Edits to a minibinder against a MaoC-like dehydratase

The target was a MaoC-like dehydratase from Rhodopseudomonas.

Target sequence: MTLLTFEDFPPGHFGHFGPRRVTREEITAFAAEFDPQPMHLDERAAASSMLKGLSGSGWHLCSIMMRMMYDGYIKNTASLGSPGVNEMRWMAPFRPGDDLTIDVEVVEARVSNSRPDTGIVTFKCYVRNGRGQMLCEMVSPIIIRRREAVANESN

Starting binder sequence: QSSVLGNITPEELRARNAPGSEASFRAQHRLAALQLRDSEEELRAGSGLSPEERARIERRIANLRRQIQVLEELIAEARAAQ

Computed backbone of the complex, before any changes:
Amino acid sequence: MTLLTFEDFPPGHFGHFGPRRVTREEITAFAAEFDPQPMHLDERAAASSMLKGLSGSGWHLCSIMMRMMYDGYIKNTASLGSPGVNEMRWMAPFRPGDDLTIDVEVVEARVSNSRPDTGIVTFKCYVRNGRGQMLCEMVSPIIIRRREAVANESN
Amino acid sequence: QSSVLGNITPEELRARNAPGSEASFRAQHRLAALQLRDSEEELRAGSGLSPEERARIERRIANLRRQIQVLEELIAEARAAQ
């Protein structure tokens, strides 16, 4: 099975993935465990909050985005992981019933000086709801093996 | 869970790729082809799939084929413009 390698990620638009429907149940379950602010748990409290209605935790949105990236392209990529997140911006709340989509752009791709059998591909991921409203942007590098390195392991 | 692969229209896919490069279109095409192959195998190996699961996979396959066709057109257009 052929994997995508560093050479498959030229700068520019890369992919569009989703939709992924969000349920009320998952919003409240994530919040109860990880971010139990009342506006993520209780409709009445949420209605009087700055968000004006039940909304999911921003950290839950990041986890959904990560799963959408995995299902979309990372599972087919010779990835060694990521050293971190360069930038994360939450711009609007997500809510029960939203159909989330992501658009993924390659910002930069360079061969790693310290690990020359890999490259560093910097992705920008945009999360939108079903109305096209931007909810979140993330910029993050992924370390991806070069094609020659993957081919050499096959003997 | 909902399908990861969205039902992007040909118009929307073209809009995201304006501007774009032949290299980018080929990378997207390669990913779509891999996902199509995986989805076809999932359907073929699908002992125990519910009717809903089978329908979801079939919609994903149809969507991937549409995306591949648009990407092939974009590749041809990029080659013709050189």

All structures and outcomes were computed predictions, and none was checked by experiment.

The first mutant, A23->P/D38->A, altered the binder's second helix, where A23 lay against target P10 and D38 hydrogen-bonded to target N76. It scored below its parent, the starting design, and could not be placed reliably on the target. Proline may have strained the helix, or the hydrogen bond may have been missed, but the two effects could not be separated.

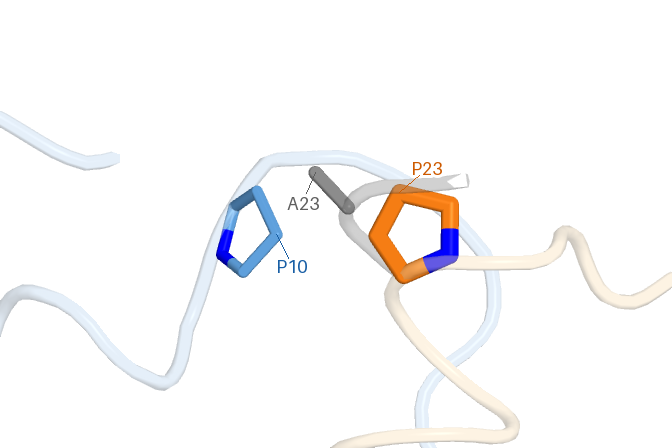
A23->P near target P10, with the old side chain gray, the new one orange and the target's residues blue. Throughout, dashed lines are the polar contacts of just the one model drawn; the description keeps to bonds found in a majority of the models.

R16->F replaced an arginine of the first helix that touched target H13 and H16 and formed a salt bridge with target D103. The mutant scored far below the parent, and its position on the target was uncertain. A phenyl ring cannot pair with a carboxylate, so loss of the salt bridge was a likely cause.

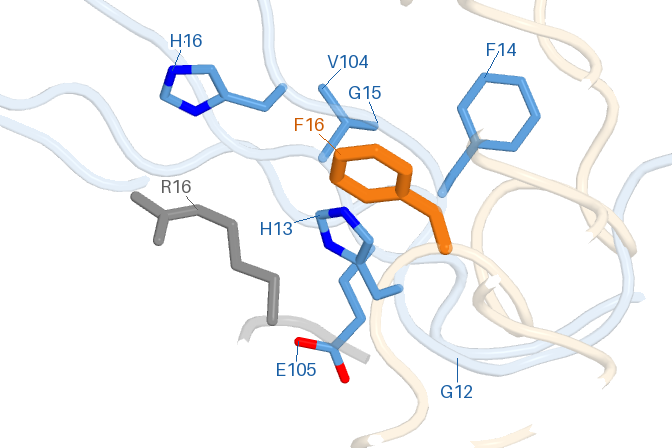
R16->F laid onto the parent's pose, with target residues G12 to H16, V104 and E105.

In L5->Q/R30->E, the original loop leucine grazed target F17, G18 and P19, while the arginine lay against target L4 and paired with target D8. This combination fell far below the parent and gave no dependable pose. Glutamate might have repelled D8, and glutamine offered less nonpolar surface than leucine, so either edit could have contributed.

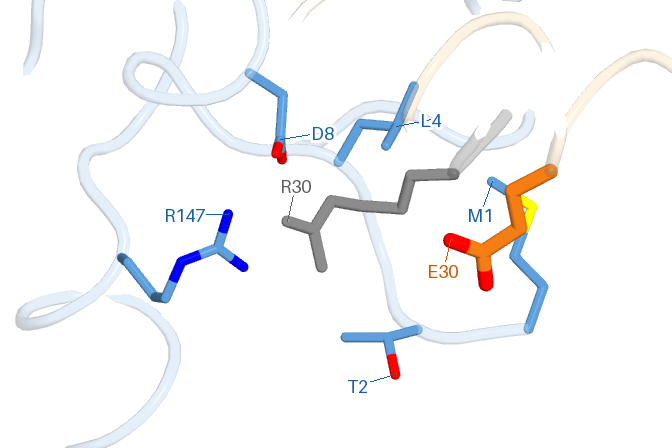
R30->E with target M1, T2, L4, D8 and R147.

G6->R put a long side chain on a loop residue whose backbone hydrogen-bonded to that of target G18. It scored below the parent, with no trustworthy placement. Backbone pairing brings two chains close together, and probably benefited here from the small size and flexibility of glycine.

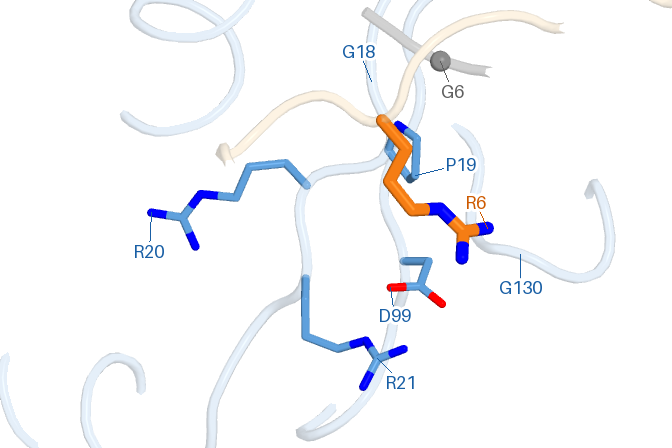
G6->R laid onto the parent's pose, with target G18 to R21, D99 and G130.

P19->N changed a loop proline between the first two helices that had no lasting contact with the target. The mutant scored far above the parent and took its place. The asparagine made no lasting contact either, and binder R30 and L34 lost their packing against target L4, so the contacts did not explain the gain. Releasing the proline's backbone constraint may have let the neighboring helices settle differently.

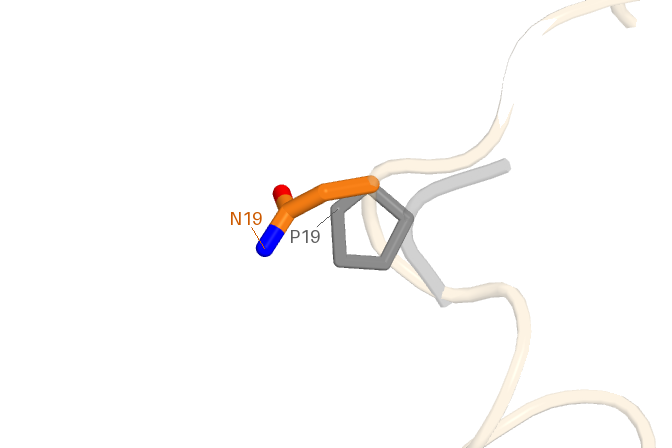
P19->N, with no target residue near enough to be drawn.

N7->D/D38->N changed a loop asparagine that brushed target H16 and G18, and a helical aspartate that now only skimmed target N76. Scoring above the parent, the pair was carried forward. Binder D7 made a backbone hydrogen bond to target H16, while N38 had no persistent partner. Elsewhere, binder S3 met target D71, binder L5 met target G15, and binder L34 left target N76. A better-seated loop was a plausible reason, although neither edit was tested alone.

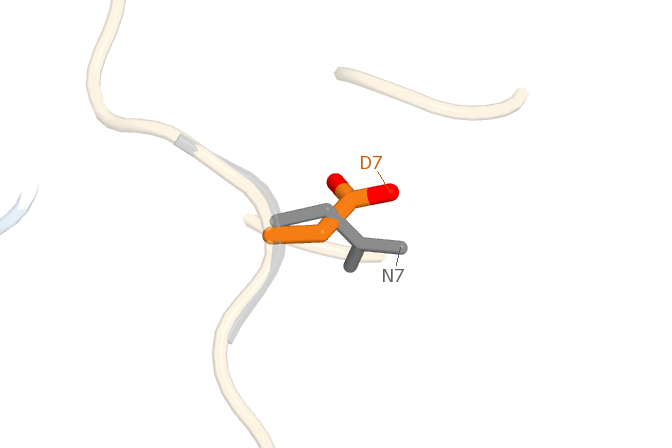
N7->D, with no target residue within drawing range.

L31->R introduced a charge where a leucine of the second helix rested on target F14. The result was far below the parent. The arginine reached both F14 and F17 of the target, but the binder's loop lost the contacts of S3 with target D71 and L5 with target G15, along with the backbone bond that G6 by then made to target H16. A long, charged side chain probably suited this aromatic patch poorly and disturbed the loop beside it.

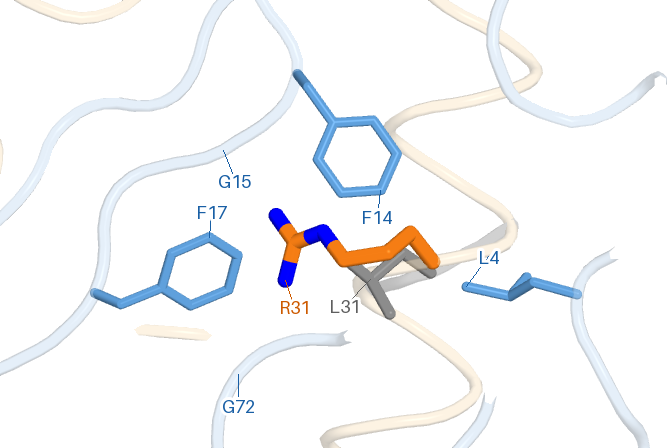
L31->R with target L4, F14, G15, F17 and G72.

Q28->G removed a side chain that hydrogen-bonded to the backbone of target H13 and lay against H13 and F14. This mutant scored far below the parent. Glycine kept only a faint contact with F14, and the binder shifted: its L31, L34 and Q35 met target Y73, N76 and G72, respectively, while its S3 and L5 lost their packing. The glutamine appeared to hold the helix in register, and glycine may also have loosened the helix itself.

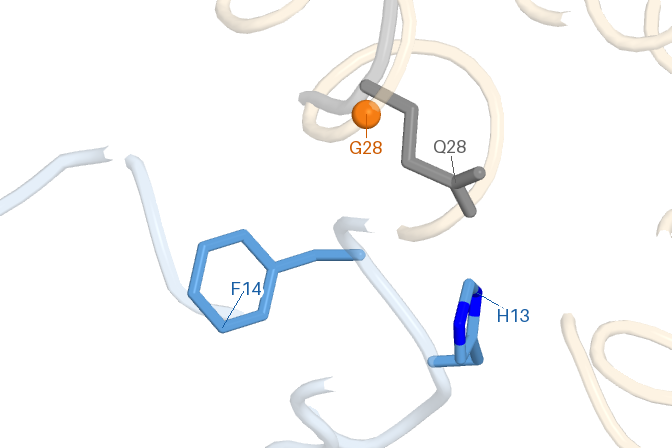
Q28->G beside target H13 and F14.

R37->K exchanged one basic residue for another at a position in the second helix with no stable target contact. It scored about level with the parent and was not kept. Lysine found no partner either, as might be expected of a conservative edit outside the interface.

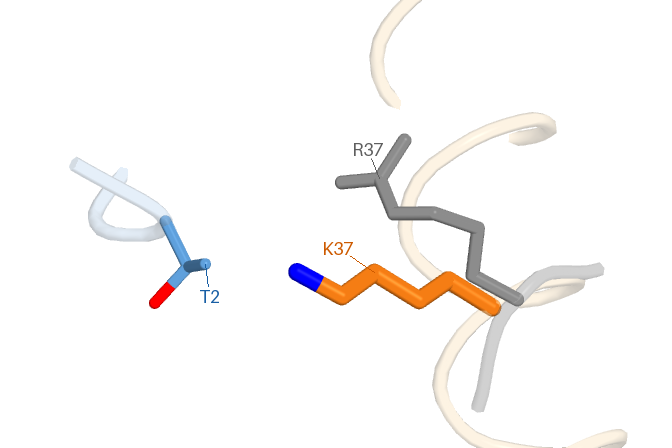
R37->K with target T2.

A27->E enlarged an alanine of the second helix that sat against target P10. The score dropped far below the parent's, and no reliable pose emerged. The space against the proline ring probably had room for a methyl group but not for a long, charged side chain.

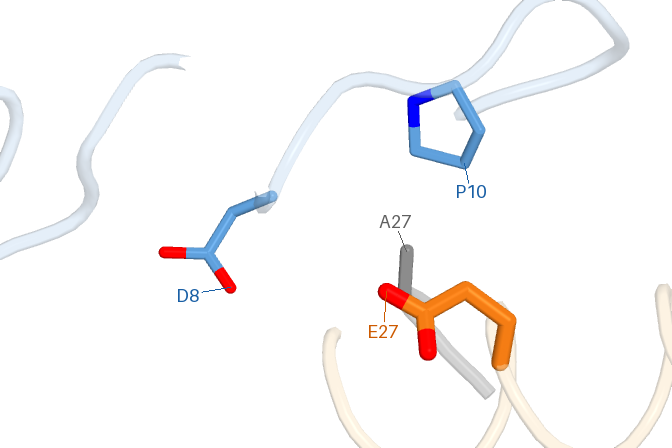
A27->E with target D8 and P10.

S3->T/V4->A altered the binder's N-terminal loop, where S3 touched target D71 and V4 lightly met target F17 and G18. The mutant roughly matched the parent, which was retained. T3 gave up the contact with D71, whereas A4 gained a backbone hydrogen bond with target G18. These changes may have offset each other, or both may have mattered little.

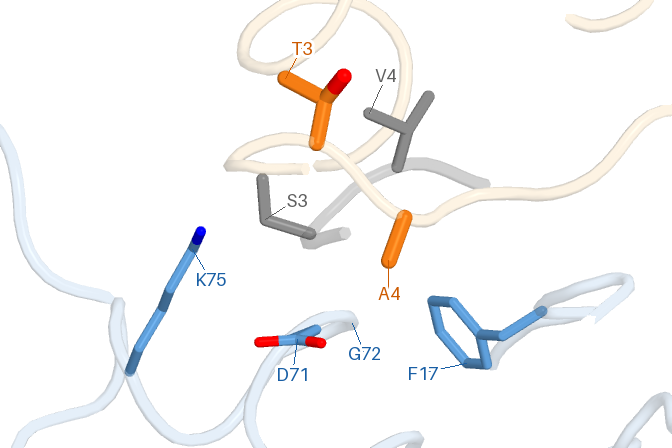
S3->T/V4->A with target F17, D71, G72 and K75.

R30->I/L31->R replaced the arginine paired with target D8 and the leucine resting on target F14. It came out far below the parent and could not be positioned with confidence. L31->R alone had already caused a large loss, so this mutant said little about the value of the salt bridge.

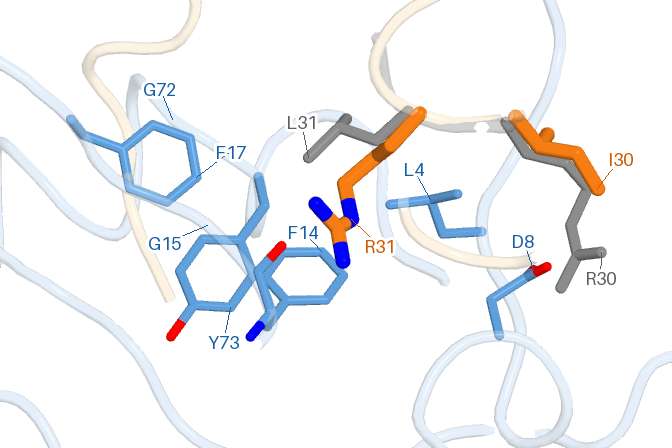
R30->I/L31->R laid onto the parent's pose, with target residues including L4, D8, F14, F17 and Y73.

R16->K/L49->A changed the arginine that touched target H13 and paired with target D103, together with a loop leucine that had no regular target contact. The score was essentially unchanged, and the parent stayed. Lysine preserved both interactions and, like arginine, lay near the positive charge of target R128; A49 remained out of contact. Set beside R16->F, this suggested that the position needed a flexible, positively charged side chain, and that either basic residue would serve.

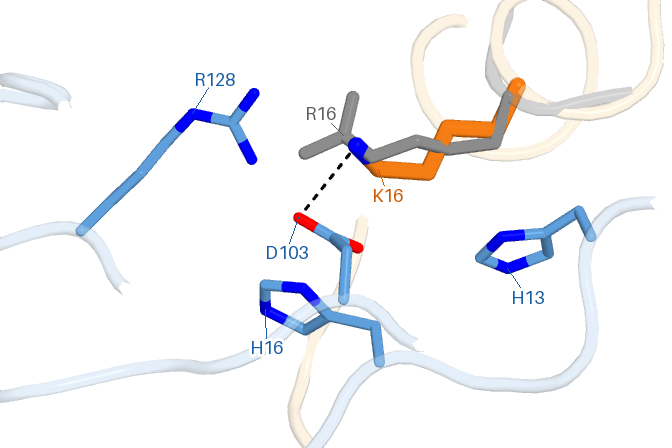
R16->K with target H13, H16, D103 and R128.

V4->H replaced the loop valine that made glancing contact with target F17 and G18. It scored above the parent and became the new one. The histidine itself only grazed F17, while binder L34 gained contact with target T2 and binder S3 lost target D71. These small rearrangements offered no clear explanation for the gain.

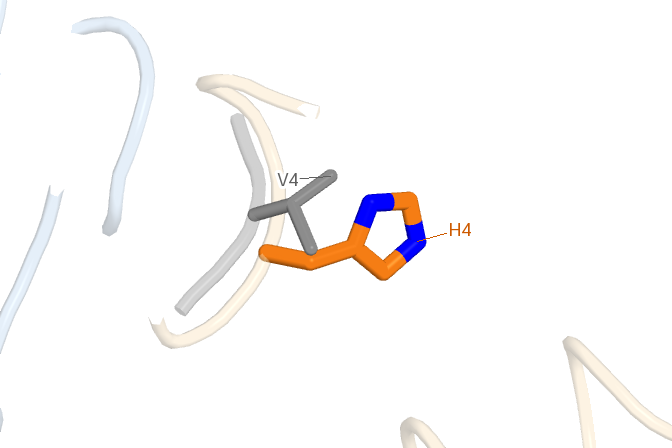
V4->H, with no target residue close enough to appear.

L5->D put a carboxylate in place of the loop leucine lying over target G15 and F17. The mutant landed far below the parent. Aspartate merely brushed target P19, the pose moved, and binder G6 and D7 lost their backbone hydrogen bonds to target H16. Binder L31 picked up target F17 and Y73, and L34 traded target T2 for N76. The leucine's nonpolar contact had probably held the loop where its backbone could pair with the target.

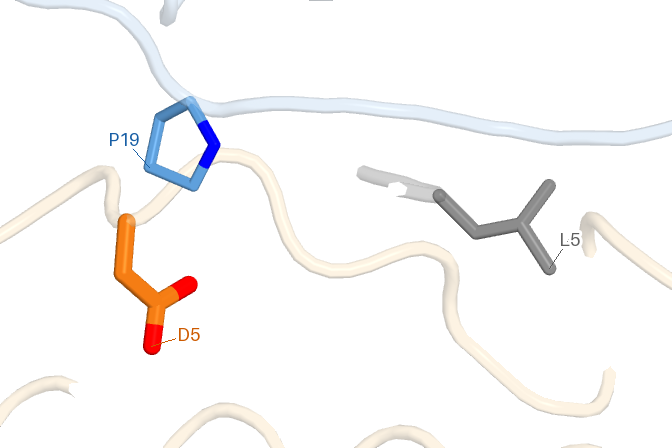
L5->D near target P19, with the parent laid onto the new pose.

A23->D added a charge in the second helix, at an alanine by then only in marginal contact with target P10. It scored on a par with the parent and was not adopted. Aspartate kept the same light contact, which suggested that this position lay at the rim of the interface, where a charge could remain solvated.

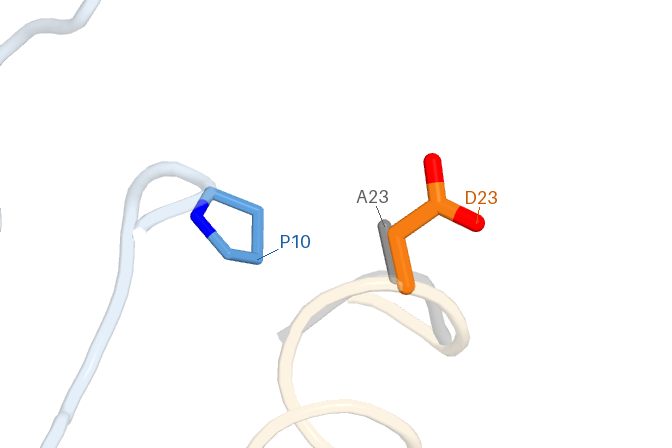
A23->D beside target P10.

A27->K placed a positive charge at the alanine seated against target P10. It scored far below the parent and yielded no credible placement. Because glutamate and lysine both did badly here, the likely problem was their bulk or the burial of a charge, whatever its sign.

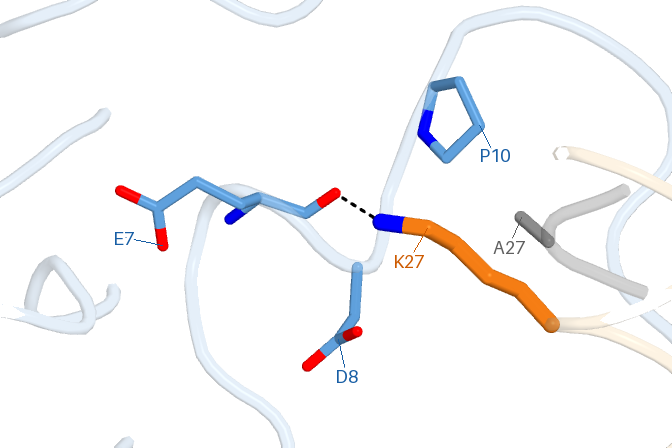
A27->K with target E7, D8 and P10.

L5->P substituted a rigid ring for the leucine covering target G15 and F17. This mutant scored below the parent. Proline made only slight contact with target P19 and D99, and in the shifted pose binder L31 met target F17 and binder L34 met target N76. Binder D7 lost its bond to target H16, and G6 exchanged its backbone pairing with H16 for a different hydrogen bond to that residue. As with aspartate, the loop seemed to slip once the leucine was gone.

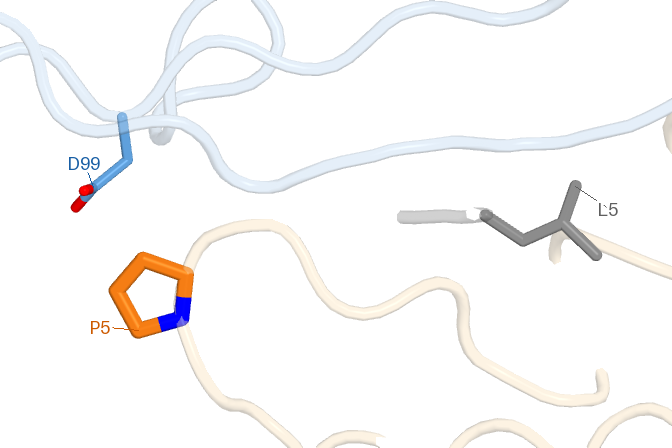
L5->P near target D99, with the parent laid onto the new pose.

The best design was therefore V4->H/N7->D/P19->N/D38->N, which scored far above the starting design and had a confidently predicted interface.

Final binder sequence: QSSHLGDITPEELRARNANGSEASFRAQHRLAALQLRNSEEELRAGSGLSPEERARIERRIANLRRQIQVLEELIAEARAAQ

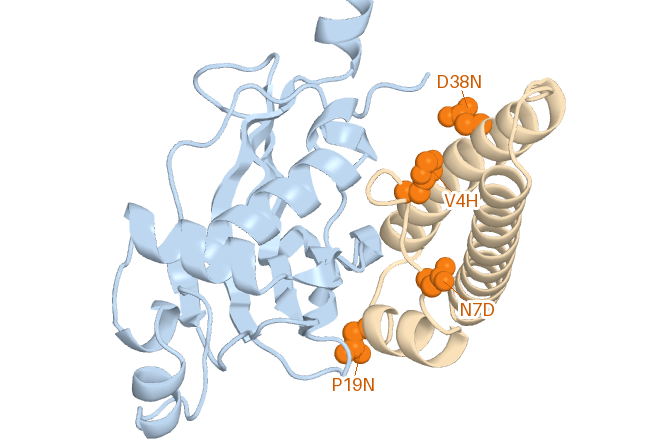
The final complex, with the target pale blue, the binder pale orange and the side chains that differ from the start shown as orange spheres.

The predictions favored a binder that engaged target P10 and the stretch from H13 to F17. In the binder's loop, this meant leucine at position 5 against target G15 and F17, glycine at 6, and backbone hydrogen bonds from G6 and D7 to target H16. In the helices, it meant a basic residue at 16 for target D103, a small one at 27 against target P10, glutamine at 28 for the backbone of target H13, and a nonpolar side chain at 31 over target F14. Binder I8, N17, S24 and L34 also made contact but were never varied.

The predictions disfavored charges at binder positions 5, 27 and 31, proline at 5, arginine at 6, phenylalanine at 16 and removal of the side chain at 28. They tolerated aspartate at 23 and lysine at 37. The favored edits all fell at positions that had little or no target contact in their parent, most notably asparagine for proline at 19, and left the main interface side chains in place.